Researcher: The target is a DUF722 domain-containing protein from Vagococcus.

Target sequence: MSEQIKISNKARQHVREMLSDYPQMKKEMAELRHSLLTITEDGSNQFSVFEADTVIKIVSHEQIHFRSLALKVIDEVIGKATSETQAIIEFRYFNKESLSWVAISLKEEVRYSEDNCRKLEKKVVDEIAKRLGW

Starting nanobody, numbered sequentially: QVQLVESGGGLVQPGGSLRLSCAASGSVSDIEYTGWYRQAPGEQRESVASMTSRGTIVYADSVKGRFTISRDNAKNTVALQMNSLKPEDTAVYYCHAFVIRGWSEGDYWGQGTQVTVSS

A model of the two together, with the target as the first chain:
């Protein structure tokens, strides 16, 4: 039996779609956090910043809870990556207009071949999929 | 990478008014929302008023109708107009910003400005 867990192409596609959505998901969670700043369970308006985050988790629908988990996994995986890999992901997914692999390979922050950029991106995608149980 | 500087605090009699101002500098385009918190001695810091970059505003119930938050995008400032002040409004008022940059996010705070409402 192989020790390696093989990530399916379908799982990779889902992770890449999440990465493309990541900036918008962060903004939507920030807007939700903002809307809850003055709401309490007993009707008082004395929430701290920490308590607002807790209330978001309690009152979230299942989809919002999953998005919060997905954002946390993405943040952790990218946060542990090298600066070059972080730049690759940022140029590919977090810009309003995704850069081509040729353009990414030429950036001063990166300066890897297109093939190496794809390999580094795939490692990030596979790790995210693994942590999400895909 | 966002710096916030408050001004405008002071001593005022009940029923009086104050205007707080907060100047933001640095990566101000990354601010998702900004606003004002306050903390009285022995109390937890609480949100007073907050505004998103798109103009959505939330107020604490205790200040609605008396306080008005506003923003000047040209000067990167947010202000809190405080009218009909009460002794229970006495607190240190902090400017706050919630910032998102790439995969990171964080809260930024000013140094605080004292507001005292007393006869």
């Amino acid at each position: 039996m192989s020790e390696q867990i093989k990530i399916s192409n379908k799982a990779r596609q889902h992770v890449r779609e999440m990465l493309s959505d990541y900036p918008q998901m962060k903004k939507e969670m920030a807007e939700l956090r903002h809307s809850l700043l003055t709401i309490t369970e007993d009707g008082s308006n004395q929430f701290s910043v920490f308590e607002a985050d807790t209330v978001i988790k309690i009152v979230s629908h299942e989809q919002i809870h999953f998005r919060s988990l997905a954002l946390k996994v993405i943040d952790e995986v990218i946060g542990k990556a090298t600066s070059e890999t972080q730049a690759i992901i940022e140029f590919r997914y977090f810009n309003k207009e995704s850069l081509s692999w040729v353009a990414i390979s030429l950036k001063e922050e990166v300066r890897y071949s297109e093939d190496n950029c794809r390999k580094l991106e795939k490692k990030v995608v596979d790790e995210i999929a693994k942590r999400l149980g895909w | 990478q966002v710096q916030l500087v408050e001004s405008g605090g002071g001593l005022v009699q009940p029923g009086g008014s104050l205007r707080l101002s907060c100047a933001a500098s640095g990566s101000v385009s990354d601010i998702e929302y900004t606003g004002w918190y306050r903390q009285a001695p022995g109390e937890q810091r609480e949100s007073v008023a907050s505004m998103t970059s798109r103009g959505t505003i939330v107020y604490a119930d205790s200040v609605k109708g008396r306080f008005t938050i506003s923003r000047d995008n040209a000067k990167n400032t947010v202000a809190l107009q405080m009218n009909s002040l009460k002794p229970e409004d006495t607190a240190v008022y902090y400017c706050h910003a919630f910032v998102i940059r790439g995969w990171s996010e964080g809260d930024y705070w000013g140094q605080g400005t004292q507001v005292t409402v007393s006869s």

Modeller: All structures and binding effects here are computed, and none of these binders has been made or tested.

Researcher: What does S to G at position 50, in the binder's CDR2, do?

Modeller: The modelled interface deteriorates sharply. S50 rests against the target's H34 and hydrogen-bonds to it, including through the backbone. The mutant has no reliable placement, suggesting that the small hydroxyl side chain helps anchor the binder.

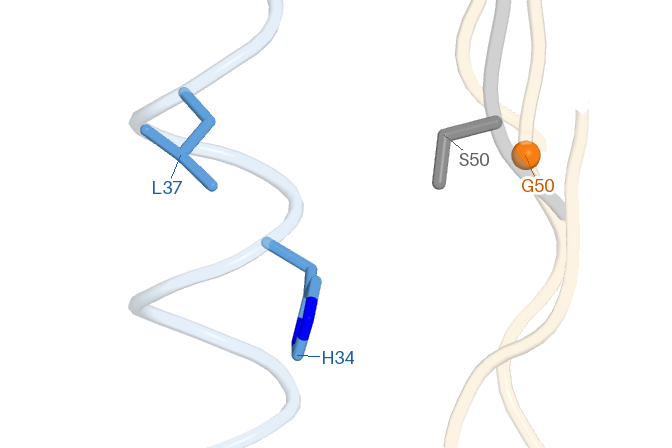
S to G at position 50 near target H34 and L37, with the old side chain gray, the new one orange and target residues blue. In every panel, a dashed line is a polar contact in that particular model; only those that persist from model to model count as bonds in the text.

Researcher: And S to N at position 50, with D to S at position 107 in CDR3?

Modeller: That mutant is far less likely to bind, by the model, and its position is uncertain. Asparagine may be too bulky beside target H34, while serine cannot keep D107's salt bridge to target R33. Either could be responsible.

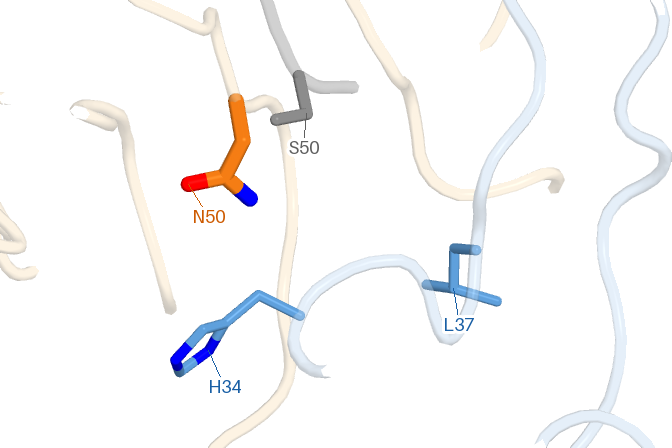
S to N at position 50, with target H34 and L37.

Researcher: What about F to W at position 98 in CDR3?

Modeller: Predicted binding is much weaker. F98 lies against A30 and R33 on a target helix, whereas the tryptophan mutant finds no convincing fit. The larger ring probably needs more room.

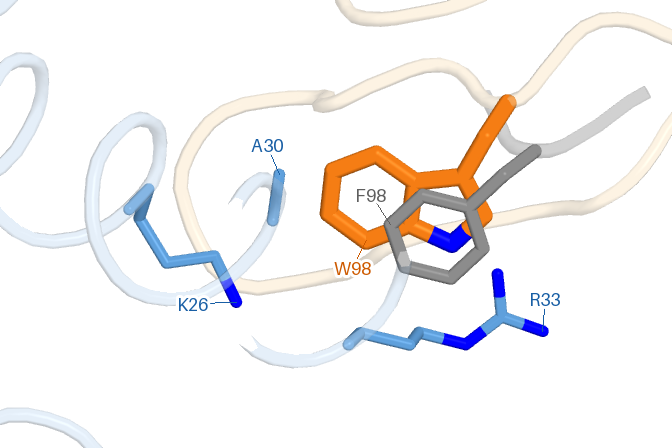
F to W at position 98, with target K26, A30 and R33.

Researcher: How does T to M at position 34 in CDR1 fare?

Modeller: The modelled interface improves, and this mutant becomes the reference. Neither side chain keeps steady contact with the target, so contacts don't explain the gain. Methionine might support the binder's own fold.

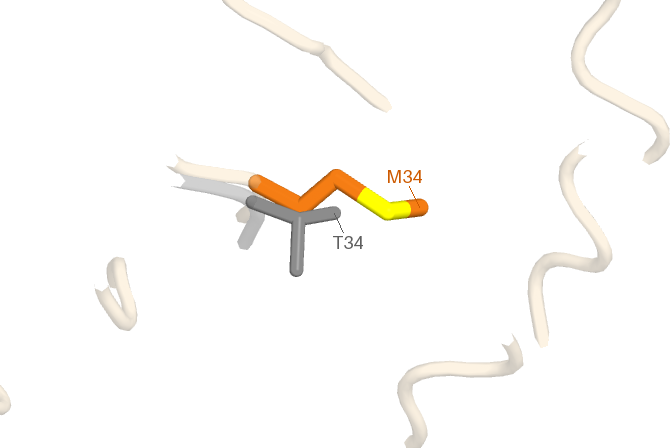
T to M at binder position 34, with no target residue close enough to draw.

Researcher: What happens with T to S at position 52 in CDR2?

Modeller: Predicted binding is about the same, so the reference stands. Serine keeps threonine's contact with target H34 and adds a hydrogen bond to target E31. The binder's T56 also engages both, but its V58 leaves target T38, perhaps offsetting the gains.

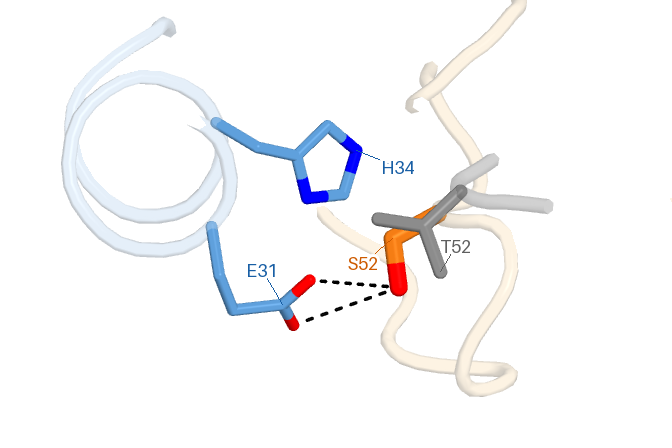
T to S at position 52, with target E31 and H34.

Researcher: Take Y to Q at position 33, I to L at 100, G to S at 102 and E to R at 105.

Modeller: The model finds binding far less likely and cannot place the binder confidently. In the reference, Y33 covers target A30, H34 and L37, G102 grazes target Y22 and K26, and I100 and E105 meet K26, the latter through a salt bridge. Losing the ring or facing lysine with arginine could hurt, but the effects are inseparable.

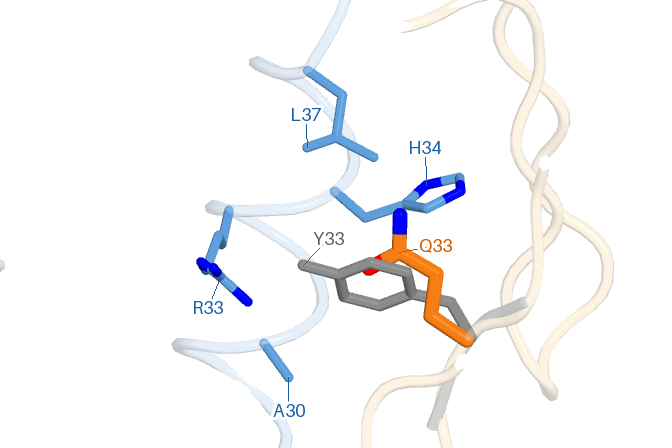
Y to Q at position 33, laid onto the earlier design's pose, with target A30, R33, H34 and L37.

Researcher: And Y to F at position 33, with R to S at position 54?

Modeller: This mutant is predicted to bind more weakly. Phenylalanine still lies against target H34 and L37, trading A30 for R33. S54 loses arginine's salt bridge to target E31, and the binder's V58 shifts from target T38 to L37. The missing hydroxyl, the missing charge or both may matter.

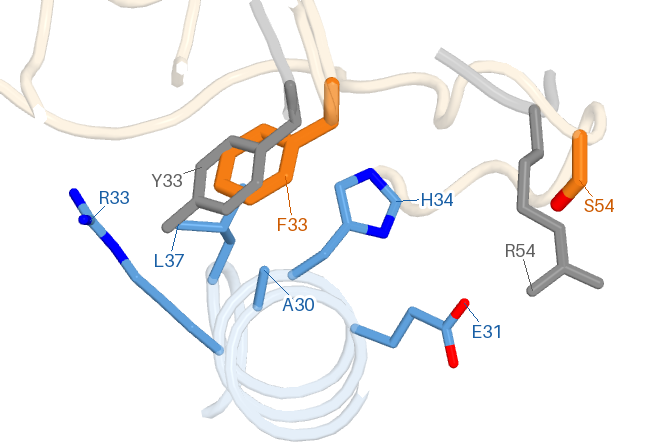
Y to F at position 33 and R to S at 54, with target A30, E31, R33, H34 and L37.

Researcher: What of V to Y at position 58, with F to Q at position 98?

Modeller: The modelled interface deteriorates badly, leaving no dependable arrangement. V58 sits against target H34 and T38, where tyrosine may be too large. Glutamine also replaces the nonpolar ring over target A30, so the blame may be shared.

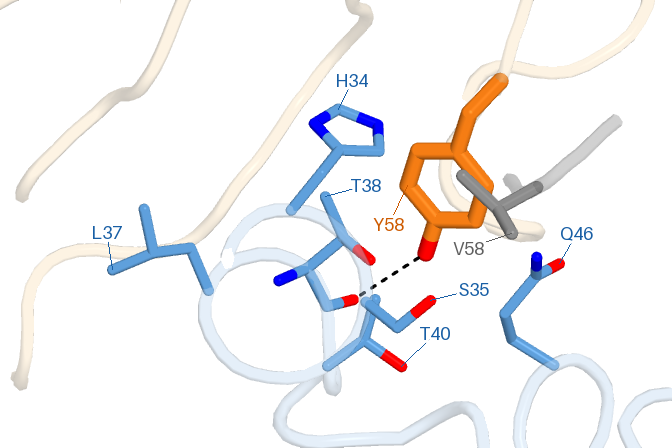
V to Y at position 58, with target H34, S35, L37 and T38 among the residues drawn.

Researcher: How about Y to M at position 33 alone?

Modeller: Binding is expected to be much weaker, with no clear docking position. Methionine is hydrophobic but flexible, and presumably cannot replace a flat ring across target A30, H34 and L37.

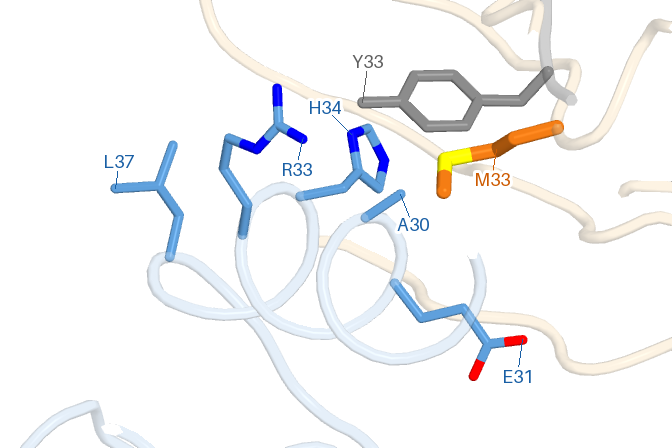
Y to M at position 33, with target A30, E31, R33, H34 and L37.

Researcher: And Y to H at position 33?

Modeller: This too is far less likely to bind, by the model, and no trustworthy pose emerges. Histidine's ring is smaller and more polar, so aromatic character alone seems insufficient beside target L37.

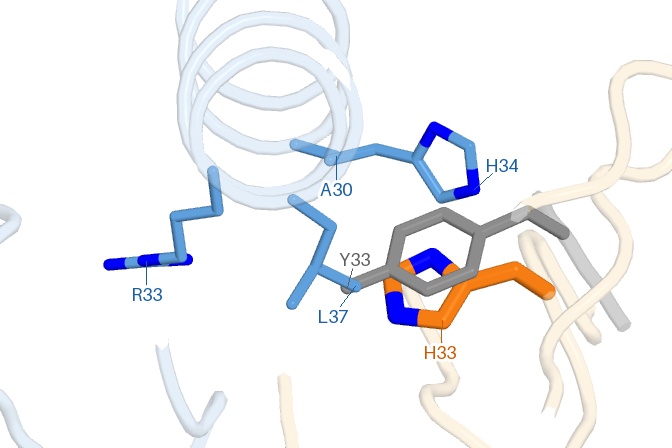
Y to H at position 33, with target A30, R33, H34 and L37.

Researcher: Consider T to S at positions 52 and 56, R to S at 54 and S to Y at 104.

Modeller: The mutant is predicted to bind more tightly and becomes the reference. S52 and S54 hydrogen-bond to target E31, replacing the salt bridge, while S56 only brushes E31 and H34. Y104 makes no steady contact, but the binder's neighboring W103 leaves target D75, meets G79 and hydrogen-bonds to E90. The serine at 52 was neutral alone, so the gain appears to need at least one of the other mutations.

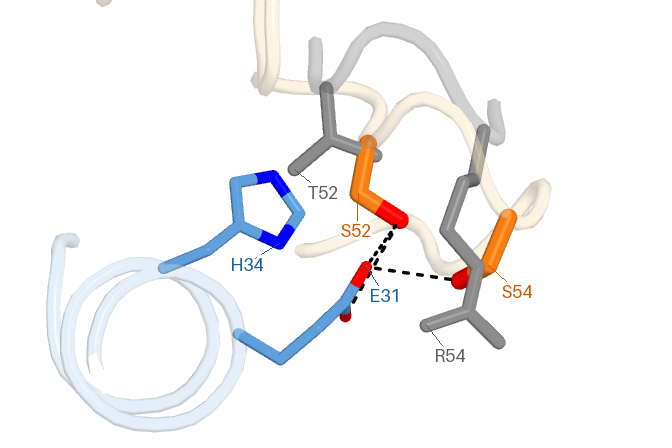
T to S at position 52 and R to S at 54, with target E31 and H34.

Researcher: What about E to D at position 32, S to T at 52, S to R at 54 and E to T at 105?

Modeller: The modelled interface deteriorates. R54 regains its salt bridge to target E31, but T52 lacks serine's hydrogen bond there. The shorter D32 and T105 lose salt bridges to target K27 and K26 respectively. These losses plausibly outweigh the recovery.

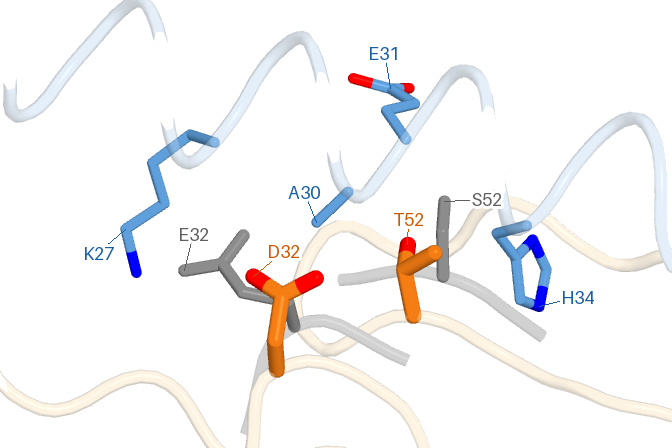
S to T at position 52 and E to D at 32, with target K27, A30, E31 and H34.

Researcher: And S to E at position 56, with V to A at position 58?

Modeller: Predicted binding weakens greatly. Alanine keeps valine's contact with target T38 but misses H34 and S35, and E56 hardly reaches H34. CDR2 loosens more widely: S50 loses its packing against H34, M51 its backbone hydrogen bond there, and S52 its bond to target E31. Lost bulk, or an acid near E31, could explain it.

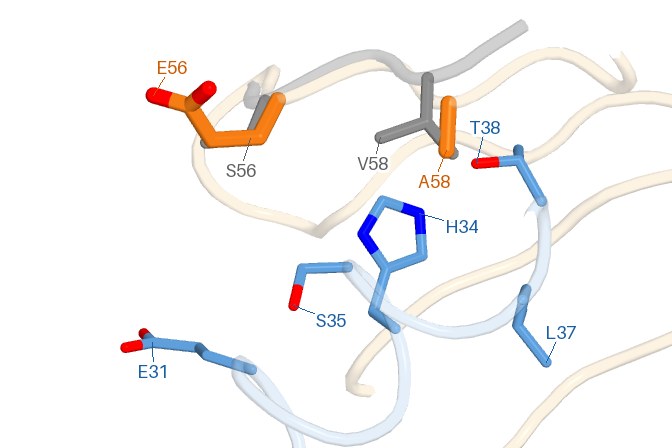
V to A at position 58 and S to E at 56, with target E31, H34, S35, L37 and T38.

Researcher: What do Y to R at position 33 and V to Y at position 58 do?

Modeller: By the model, binding becomes far less likely, and the pose is unresolved. Arginine brings positive charge near target R33 and L37, and tyrosine may crowd valine's place against target H34, S35 and T38. Neither is isolated here.

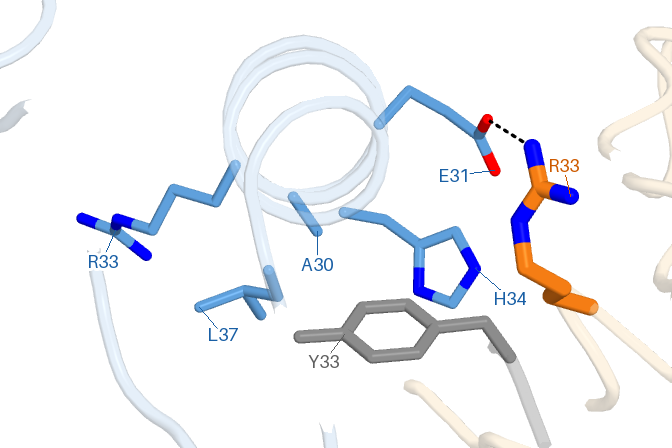
Y to R at position 33, with target A30, E31, R33, H34 and L37.

Researcher: Take S to D at position 53, S to G at 54, G to E at 102 and Y to R at 104.

Modeller: Weaker binding is predicted. D53 and G54 make no lasting contact, and the hydrogen bonds from binder positions 52 and 54 to target E31 disappear. E102 presses against target E90, probably causing repulsion, while R104 only skims target G79 and Q86.

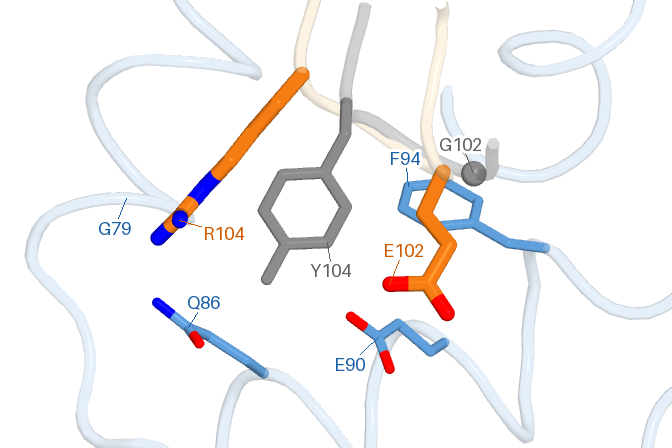
G to E at position 102 and Y to R at 104, with target G79, Q86, E90 and F94.

Researcher: How about S to R at position 50, with S to Q at position 52?

Modeller: The modelled interface deteriorates severely, with no credible placement. Both serines fit closely against target H34, and S52 bonds to target E31. Longer side chains probably cannot fit this space.

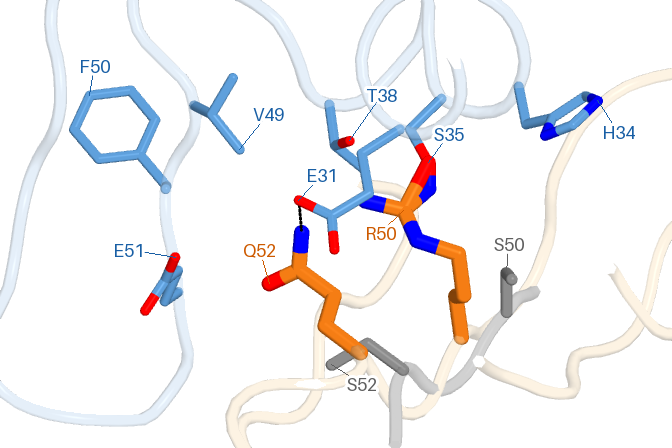
S to R at position 50 and S to Q at 52, with target residues including E31, H34, S35 and T38.

Researcher: And E to Q at position 32, with G to P at position 102?

Modeller: This mutant is more likely to bind, by the model, and becomes the reference. Q32 keeps contact with target A30 but gives up the K27 salt bridge, and the binder's M51 and S52 lose their hydrogen bonds to target H34 and E31. Proline settles against target F94, which glycine only grazed. The binder's W103 gains a backbone hydrogen bond to target Y22 and contact with I74 and I89. Proline may stiffen the loop helpfully, though neither mutation appears alone.

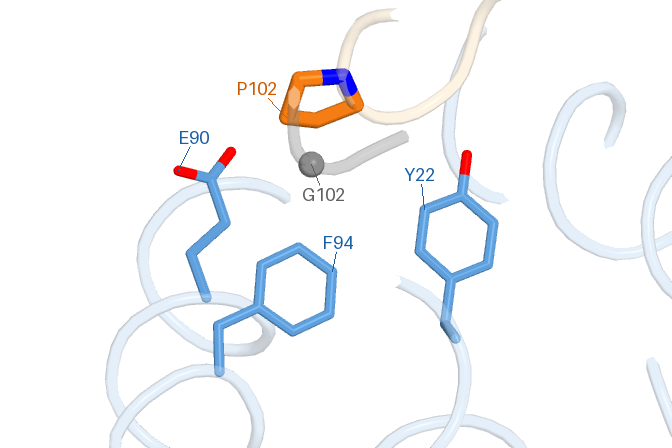
G to P at position 102, with target Y22, E90 and F94.

Researcher: What happens with S to G at position 50 and E to S at position 105?

Modeller: It is predicted to bind much more weakly. G50 loses serine's hydrogen bonds to target H34. S105 removes an acid near target D75 but forfeits the K26 salt bridge. New backbone bonds from binder S56 to H34 and Y104 to K26 apparently cannot compensate.

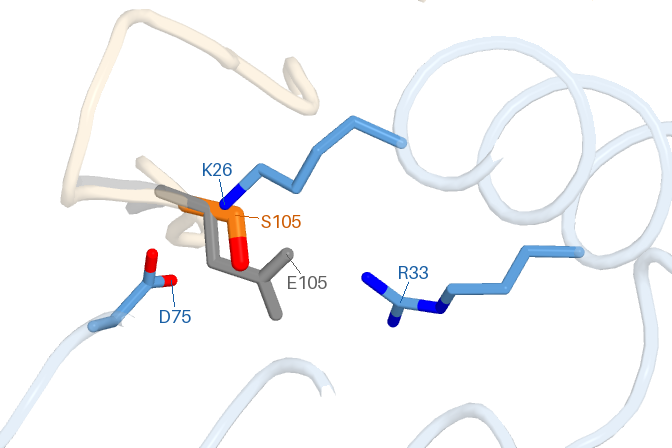
E to S at position 105, with target K26, R33 and D75.

Researcher: Which design is best overall?

Modeller: The current reference, whose modelled interface is confident and far better than the starting one. It carries Q32, M34, S52, S54, S56, P102 and Y104.

Final sequence: QVQLVESGGGLVQPGGSLRLSCAASGSVSDIQYMGWYRQAPGEQRESVASMSSSGSIVYADSVKGRFTISRDNAKNTVALQMNSLKPEDTAVYYCHAFVIRPWYEGDYWGQGTQVTVSS

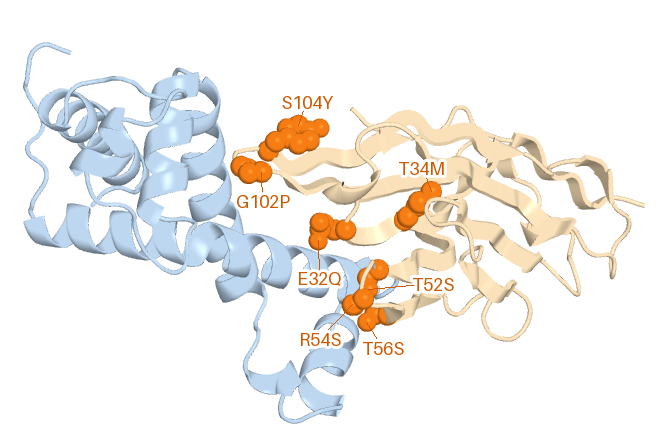
The final complex, with the target pale blue, the binder pale orange and side chains that differ from the start as orange spheres.

Researcher: What does this target want from a binder?

Modeller: Around target H34, the predictions favor serine at binder position 50, tyrosine at 33 and a compact valine at 58, with small hydroxyl side chains near target E31. In CDR3, they favor F98 against target A30 and R33, and I100 and E105 at target K26. P102 meets target F94, and W103, never varied, nestles among target Y22, I74, I78, I89 and F94. The target K27 salt bridge appears dispensable, and binder M34 helps without direct contact.

The predictions argue against glycine at binder position 50, methionine or histidine at 33 and tryptophan at 98. Less certainly, because those mutations come in groups, they disfavor bulk at 50, 52 or 58, alanine at 58, loss of the acid at 105, and new acids facing target E31 or E90.